# Tuning a helical minibinder against a Chryseobacterium DUF4348 protein

The starting design is an 83-residue minibinder that lays its second helix across a DUF4348 domain-containing protein from Chryseobacterium, with helices 1 and 3 touching the edges.

Target: MEAKEFKSLVLEVTLKCVDRRPEDWFTFNDKMNTHFVQDNYQPQNIRMDKDELPIIECDLDDSYFLITTDRIISINDGIFDSVNFFNMFDFCGTNEKLNYRNTNEELPKVDTLCIKKVDGGKLIAKIDSHYPAFFTKILIYNILVYKKEGRWYLNPGKRDYK

Starting binder: MDEDLLQAEKILKKIKEIMEDIKGEPEMEVELAYEEALYMIDILKYYIKKGLNPEKKKEFLKKLKKILEKLEKKLDENVWKNR

Computed backbone of the complex, before any changes:
């Protein structure tokens, strides 16, 4: 599948999974640091492969996060890490009973993504909390389902309300 | 307390009980659904604090109910698989 087609399909499927559109997202930060990026966008500190397209970035004071059509990249305190989708195994937190957050507790402004690699290593990334993190987690989940099962969670062009 | 928030917190209590009843490692879809429920309550609190659009409050409550229904189905499947 060509990179442009892959980007279009994964975004379409993910937008159908998440009822709230990006223009209606909240942030509890002073500003939204998480953005969809255009195909011709050039990340400042990342050399993209020839046919690789950027999808989502988050630029924070101490960290950078990027999802492309091929991989997830993080830069935390100047330390580069990446996981190509072929080497992406699962989220780290799927083994943990949820900590029951009290509804009176303040939501953190920044959320942490943790991705296990096939080789046993982990990629850690930071992103705006709430819907940016939720959308991004669902996008990664859709890639995992596609990789494991050869299908999208929802058919492109069809909404699943369940 | 706001009526919609009270109802939302009752729904969340039922969701937390489902999460406690899930045997073994929860499926990723279950984990994401629970996280979305927490976000819905955070948004509802924010709209209440800011002086709300009533239609948005009802939309968030409707979404919470759908999440509860999804998790009830997932619990039934989990119980069957672990019988």
């Amino acid at each position: 599948m060509e990179a442009k087609e892959f980007k279009s399909l994964v975004l379409e499927v993910t937008l159908k999974c998440v009822d709230r559109r990006p223009e209606d997202w909240f942030t509890f930060n002073d500003k939204m640091n998480t953005h969809f990026v255009q195909d011709n966008y050039q990340p400042q500190n990342i050399r993209m492969d020839k046919d690789e397209l950027p999808i989502i970035e988050c630029d924070l004071d101490d960290s950078y996060f990027l999802i492309t059509t091929d991989r997830i990249i993080s830069i935390n305190d100047g330390i580069f890490d990446s996981v190509n989708f072929f080497n992406m195994f699962d989220f780290c937190g799927t083994n943990e009973k949820l900590n029951y957050r009290n509804t009176n507790e303040e939501l953190p402004k920044v959320d942490t993504l943790c991705i296990k690699k096939v080789d046993g290593g982990k990629l850690i990334a930071k992103i705006d909390s709430h819907y940016p993190a939720f959308f991004t987690k669902i996008l990664i989940y859709n890639i995992l389902v596609y990789k494991k099962e050869g299908r999208w969670y929802l058919n492109p062009g069809k909404r699943d309300y369940k | 307390m706001d009526e919609d928030l009270l109802q939302a917190e009752k729904i969340l209590k039922k969701i937390k009980e489902i999460m406690e009843d899930i045997k073994g490692e929860p499926e990723m879809e279950v984990e994401l659904a629970y996280e979305e429920a927490l976000y819905m309550i955070d948004i509802l609190k924010y709209y209440i604090k800011k002086g709300l659009n009533p239609e948005k409050k009802k939309e968030f409550l409707k979404k919470l109910k759908k999440i509860l229904e999804k998790l009830e189905k997932k619990l039934d499947e989990n119980v069957w698989k672990n019988r």

Binder M28 and L32 meet the target around Y141, while binder I43, Y46 and Y47 gather around target F26. Between them, binder E35 forms a salt bridge with target K137.

Every structure and binding effect here is a model's prediction, not a measurement. Each trial mutates the parent sequence, the best binder so far, and only improvements carry forward.

## What do L38K and I43L do?

Computed binding stays about level. On helix 2, lysine loosens position 38's contact with target R101, while L43 keeps target F26 and trades Y131 for H130.

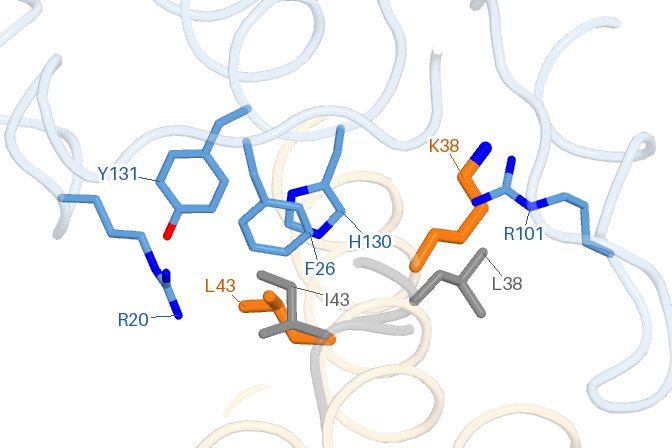
L38K and I43L near target R101, F26 and H130, with old side chains gray, new ones orange and target residues blue. Throughout, dashed lines are the polar contacts of just the one model drawn; the text counts only contacts that most of the models share.

## How do E20P and E35V fare?

The modelled interaction gets weaker, with no reliable pose. Valine cannot keep the salt bridge to target K137, and proline may disturb helix 1, so either could be responsible.

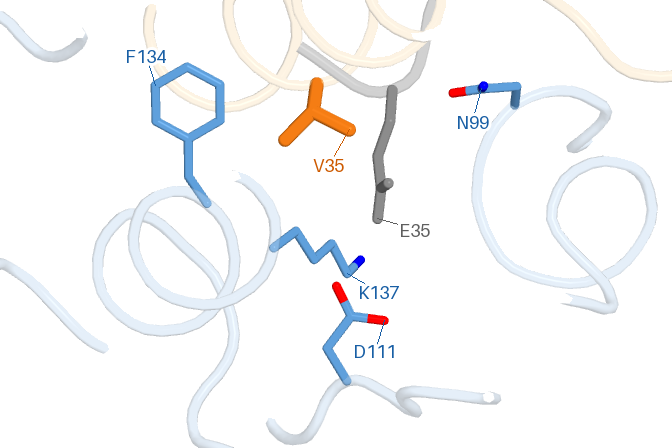
E35V beside target D111, F134 and K137.

## What about L12I, E35D and F60R?

Computed binding drops sharply, and the binder's placement becomes uncertain. Aspartate may be too short to reach target K137, while arginine on helix 3 could repel target R20. Binder L12 only grazes target T103 in the parent sequence.

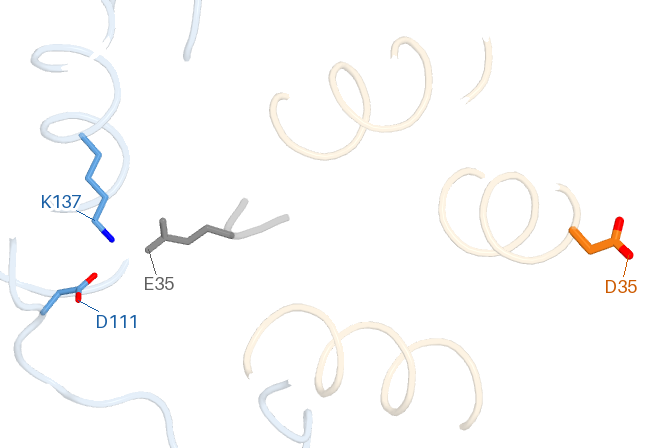
E35D, overlaid on the earlier pose, with target D111 and K137.

## Do M28L and I43L matter?

The modelled interaction is essentially unchanged. Binder L28 keeps target F91 and Y141 but loses L144, and binder L43 adds target H130. Both sites seem to tolerate a similar hydrophobic side chain.

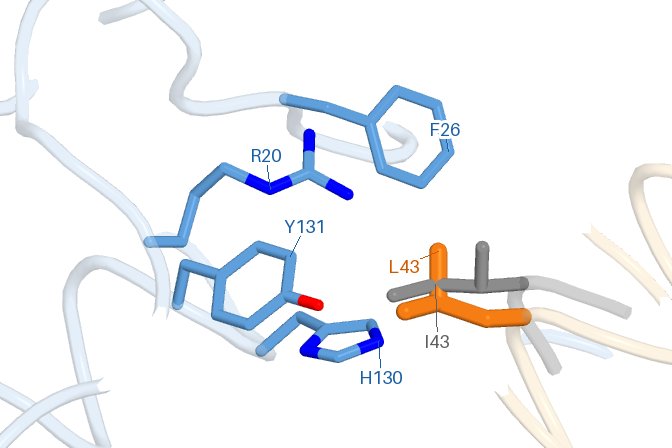
I43L among target F26, H130 and Y131.

## What follows from M28E and L38K?

Computed binding goes down, leaving no dependable pose. L38K is tolerated alongside I43L, so suspicion falls on glutamate, which brings a charge against target aromatics F91 and Y141.

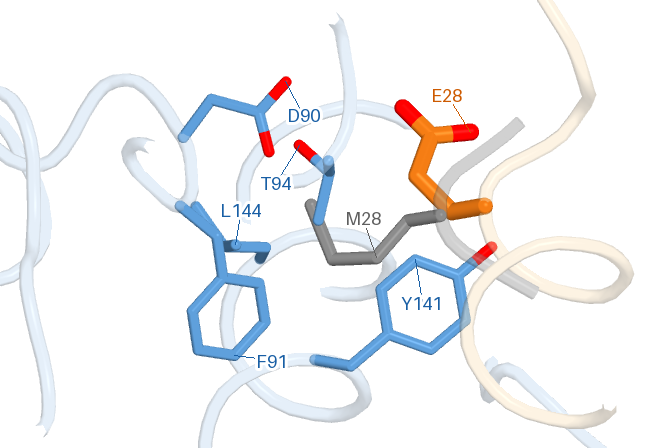
M28E near target D90, F91 and Y141.

## How do I22F, E29A and L38K combine?

They weaken the modelled interaction, and no clear pose emerges. Alanine removes helix 2's hydrogen bond to target Y153, and phenylalanine may disturb the binder loop whose backbone bonds to target K97. Their effects cannot be separated.

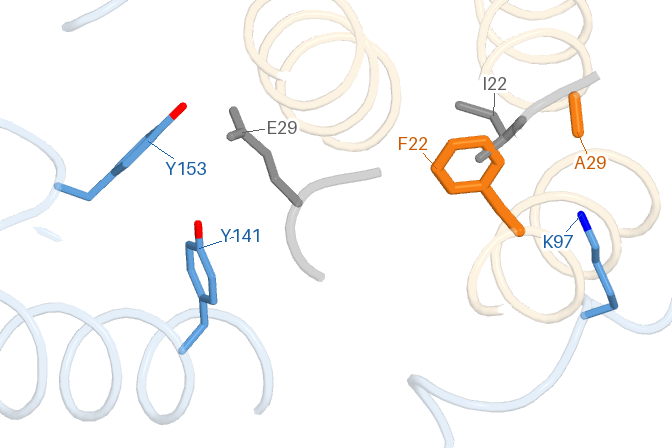
E29A and I22F, overlaid on the earlier pose, with target K97, Y141 and Y153.

## What changes with P26L, Y46M and Y47I?

Computed binding holds steady, though the pose shifts. Replacing the helix 2 tyrosines gives up most of their contact with target F26 and F28. New contacts may compensate: loop residue L26 meets target L98, and binder D42 hydrogen-bonds to target H130.

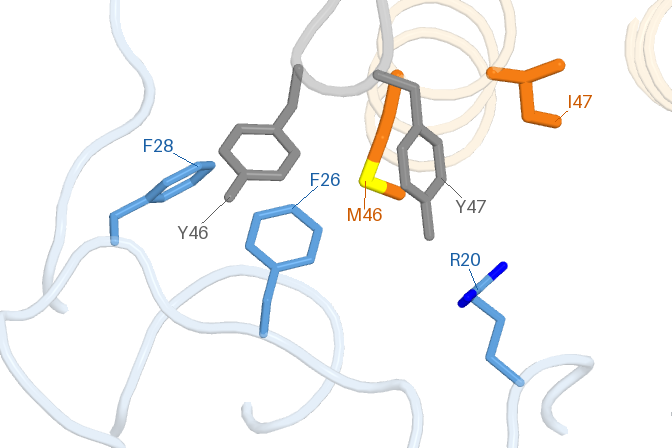
Y46M and Y47I beside target R20, F26 and F28.

## Where do L32F and L38Y lead?

Computed binding goes up, and both mutations join the parent sequence. On helix 2, F32 keeps leucine's contacts with target K137, I138 and Y141 and adds F134 and Y153, suggesting that a ring fills this aromatic pocket better. Position 38 switches from target R101 to Y100 and the pose shifts, so the credit may be shared.

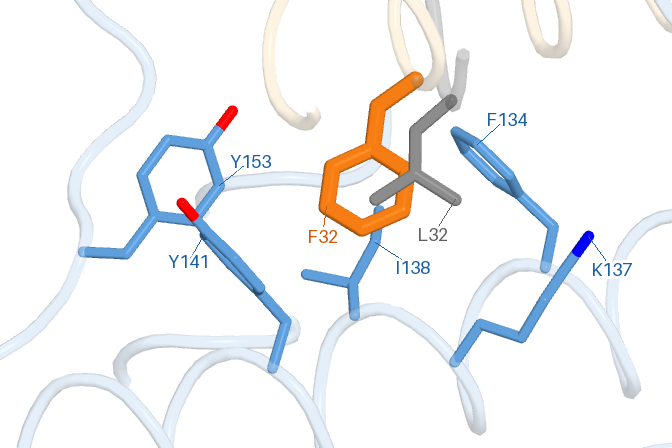
L32F among target F134, K137, I138, Y141 and Y153.

## What do M28Q and I41V bring?

The modelled interaction gets stronger, and both are kept. Glutamine, polar but uncharged, still lies against target F91 and Y141, while position 41 on helix 2 has no steady contact before or after. These local contacts don't explain the gain. The pose does shift, letting binder E25 hydrogen-bond to target T94.

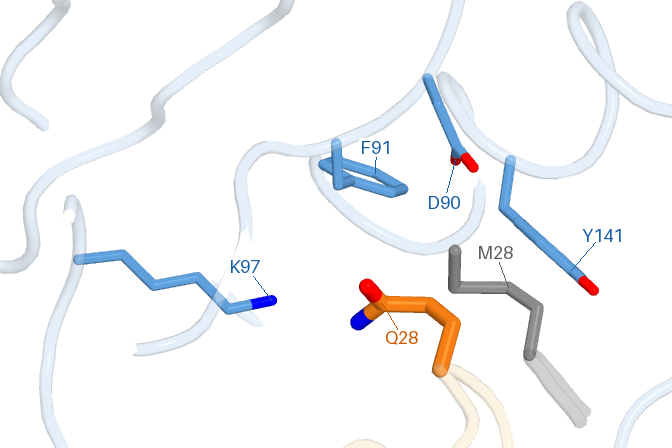
M28Q beside target F91 and Y141.

## How do P26S, F32L and E35V play out?

Computed binding falls steeply, without a trustworthy pose. The binder loses a loop proline touching target T94, its pocket-filling ring and its salt bridge to target K137. Any of these could contribute.

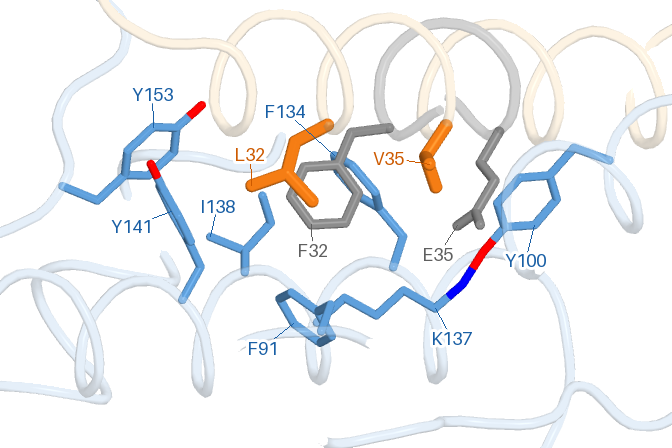
F32L and E35V near target Y100, F134, K137 and Y141.

## What happens with D21E, E29D and Y46K?

Computed binding rises, making this the new parent sequence. The shorter D29 gains a hydrogen bond to target Y153, and binder F32 also reaches that ring, a plausible source of the gain. Binder K46 still touches target F26, and position 21 on helix 1 still has no steady partner.

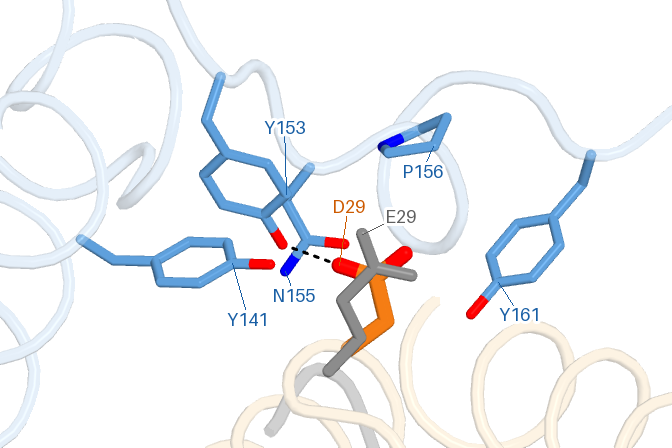
E29D near target Y141, Y153 and N155.

## What is the effect of E25F and F32V?

The modelled interaction becomes much weaker, and the pose is unresolved. Phenylalanine cannot make the loop glutamate's side-chain hydrogen bonds to target T94, and valine is probably too small for the aromatic pocket.

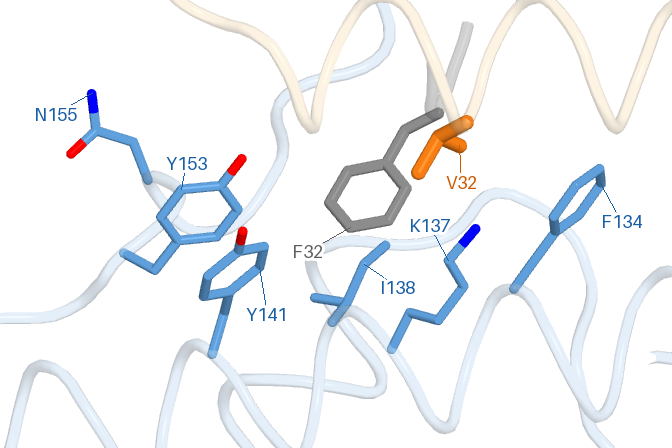
F32V among target F134, I138, Y141 and Y153.

## And I22F with Q28M?

Computed binding goes far down. Methionine touches target F91 and Y141 just as glutamine does, but binder positions 22 and 24 lose their backbone hydrogen bonds to target R101, and helix 1 loses contacts with target T103. That points toward the loop mutation without isolating it.

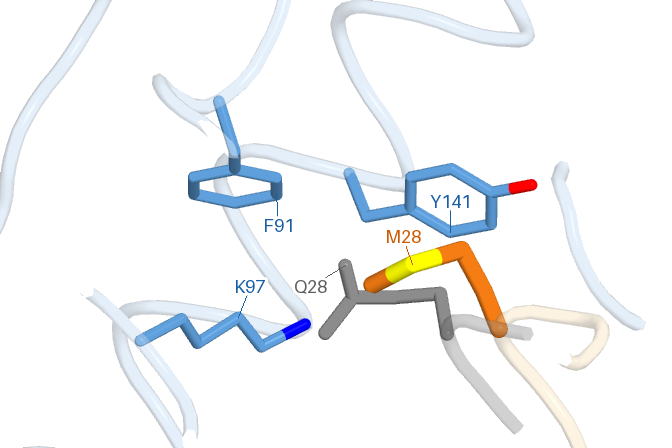
Q28M beside target F91, K97 and Y141.

## What if F32L and K46Y restore two starting residues?

The modelled interaction weakens greatly. Binder Y46 adds target F28 and L107, but L32 keeps only target I138 and Y141. The pose shifts and contacts with target R101 and T103 go, apparently outweighing anything tyrosine adds.

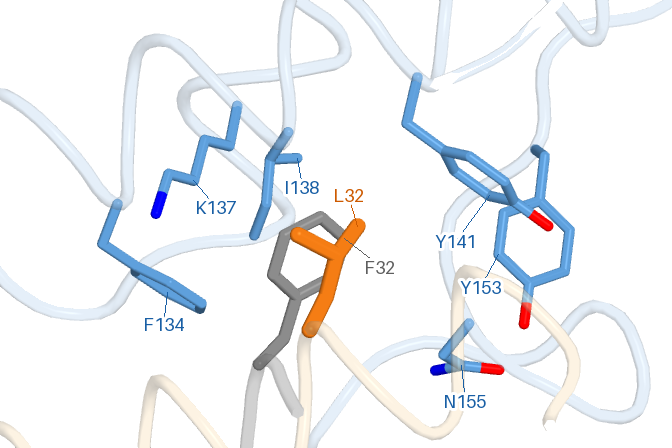
F32L with target F134, I138, Y141 and Y153.

## How does P26G pair with F32L?

Computed binding drops a long way. Glycine gives up proline's contact with target Y100 and probably loosens the loop, while leucine loses target K137 and Y153. The shifted pose again sheds contacts with target R101 and T103.

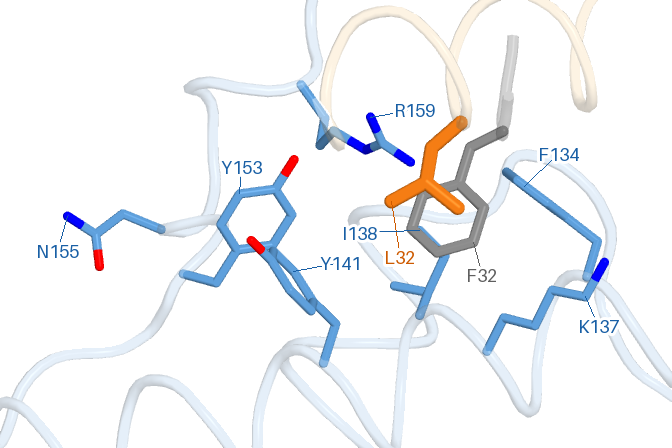
F32L near target F134, K137, Y141 and Y153.

## What comes of G24L and F60R?

The result is a much weaker modelled interaction. The binder loop loses its backbone bonds to target R101, perhaps because it needs a turn that glycine makes easily. On helix 3, R60 also puts positive charge beside target R20.

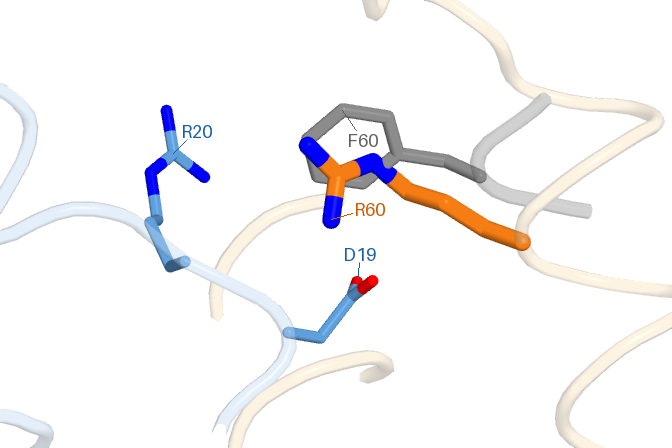
F60R beside target D19 and R20.

## How do F32V and K66Y compare with the parent sequence?

Computed binding is far lower, with no convincing placement. Binder K66 on helix 3 only brushes target Y161, so losing the ring at position 32 is the likelier cause.

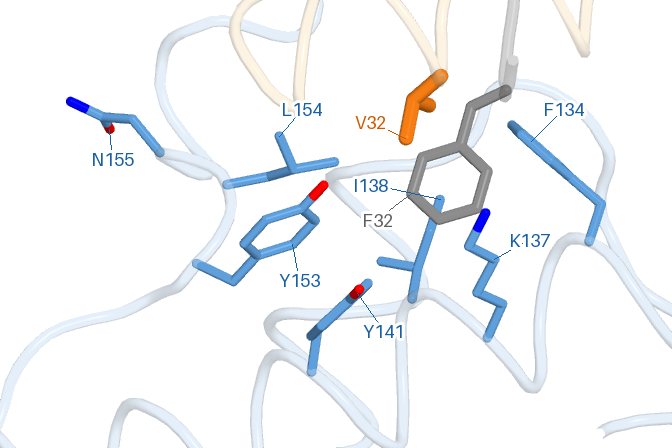
F32V with target F134, I138, Y141 and Y153.

## What do K16E, Y34F and F60G do together?

The modelled interaction gets far weaker. On helix 1, E16 trades target T103 for a salt bridge with R101. On helix 2, F34 leaves target Y100 for K97, L98 and R101, while glycine may destabilize helix 3. The pose shifts and the loop's backbone bonds vanish, a loss the new salt bridge apparently cannot offset.

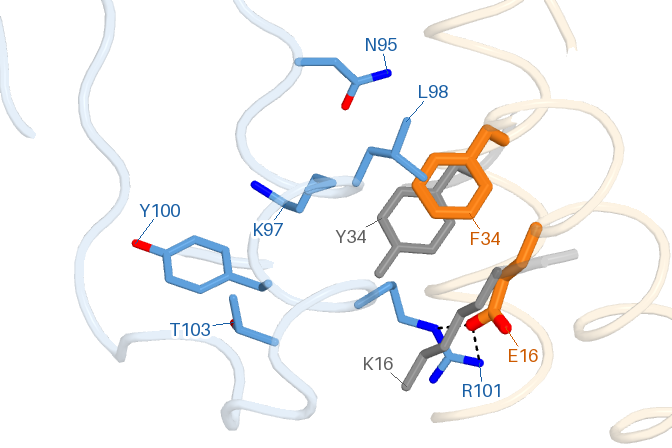
Y34F and K16E near target K97, Y100, R101 and T103.

## What this target wants from a binder

The best design carries D21E, M28Q, E29D, L32F, L38Y, I41V and Y46K. Its computed binding is far stronger than the starting design's, and its interface is confidently predicted.

Final binder: MDEDLLQAEKILKKIKEIMEEIKGEPEQDVEFAYEEAYYMVDILKKYIKKGLNPEKKKEFLKKLKKILEKLEKKLDENVWKNR

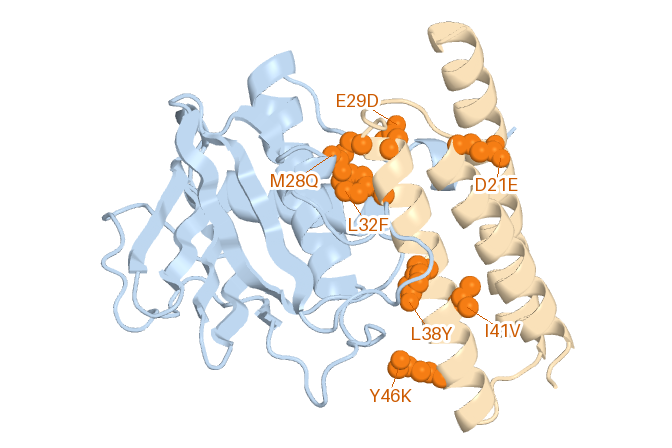
The final complex, with the target pale blue, the binder pale orange and side chains that differ from the start as orange spheres.

The predictions favor an aromatic ring at binder position 32, among target F134, K137, I138, Y141 and Y153. Every variant that shrinks F32 fares much worse, although always alongside other mutations. Nearby, they favor uncharged Q28 against target F91 and Y141, a short acid at 29 for target Y153, and glutamate at 35 for target K137.

Further along helix 2, binder Y38, Y39, D42 and I43 cover the target surface around F28, L107, H130 and Y131. Binder positions 43, 46 and 47, around target F26, appear more forgiving.

The predictions also favor an intact binder loop: I22 and G24 for backbone bonds to target R101, E25 for hydrogen bonds to target T94, and P26 against target Y100. Polar K16 and E20 on helix 1 hold target T103.

The changes to avoid, on these predictions, are smaller side chains at binder 32 or 35, added bulk at 22 or 24, negative charge at 28, and positive charge at 60 beside target R20.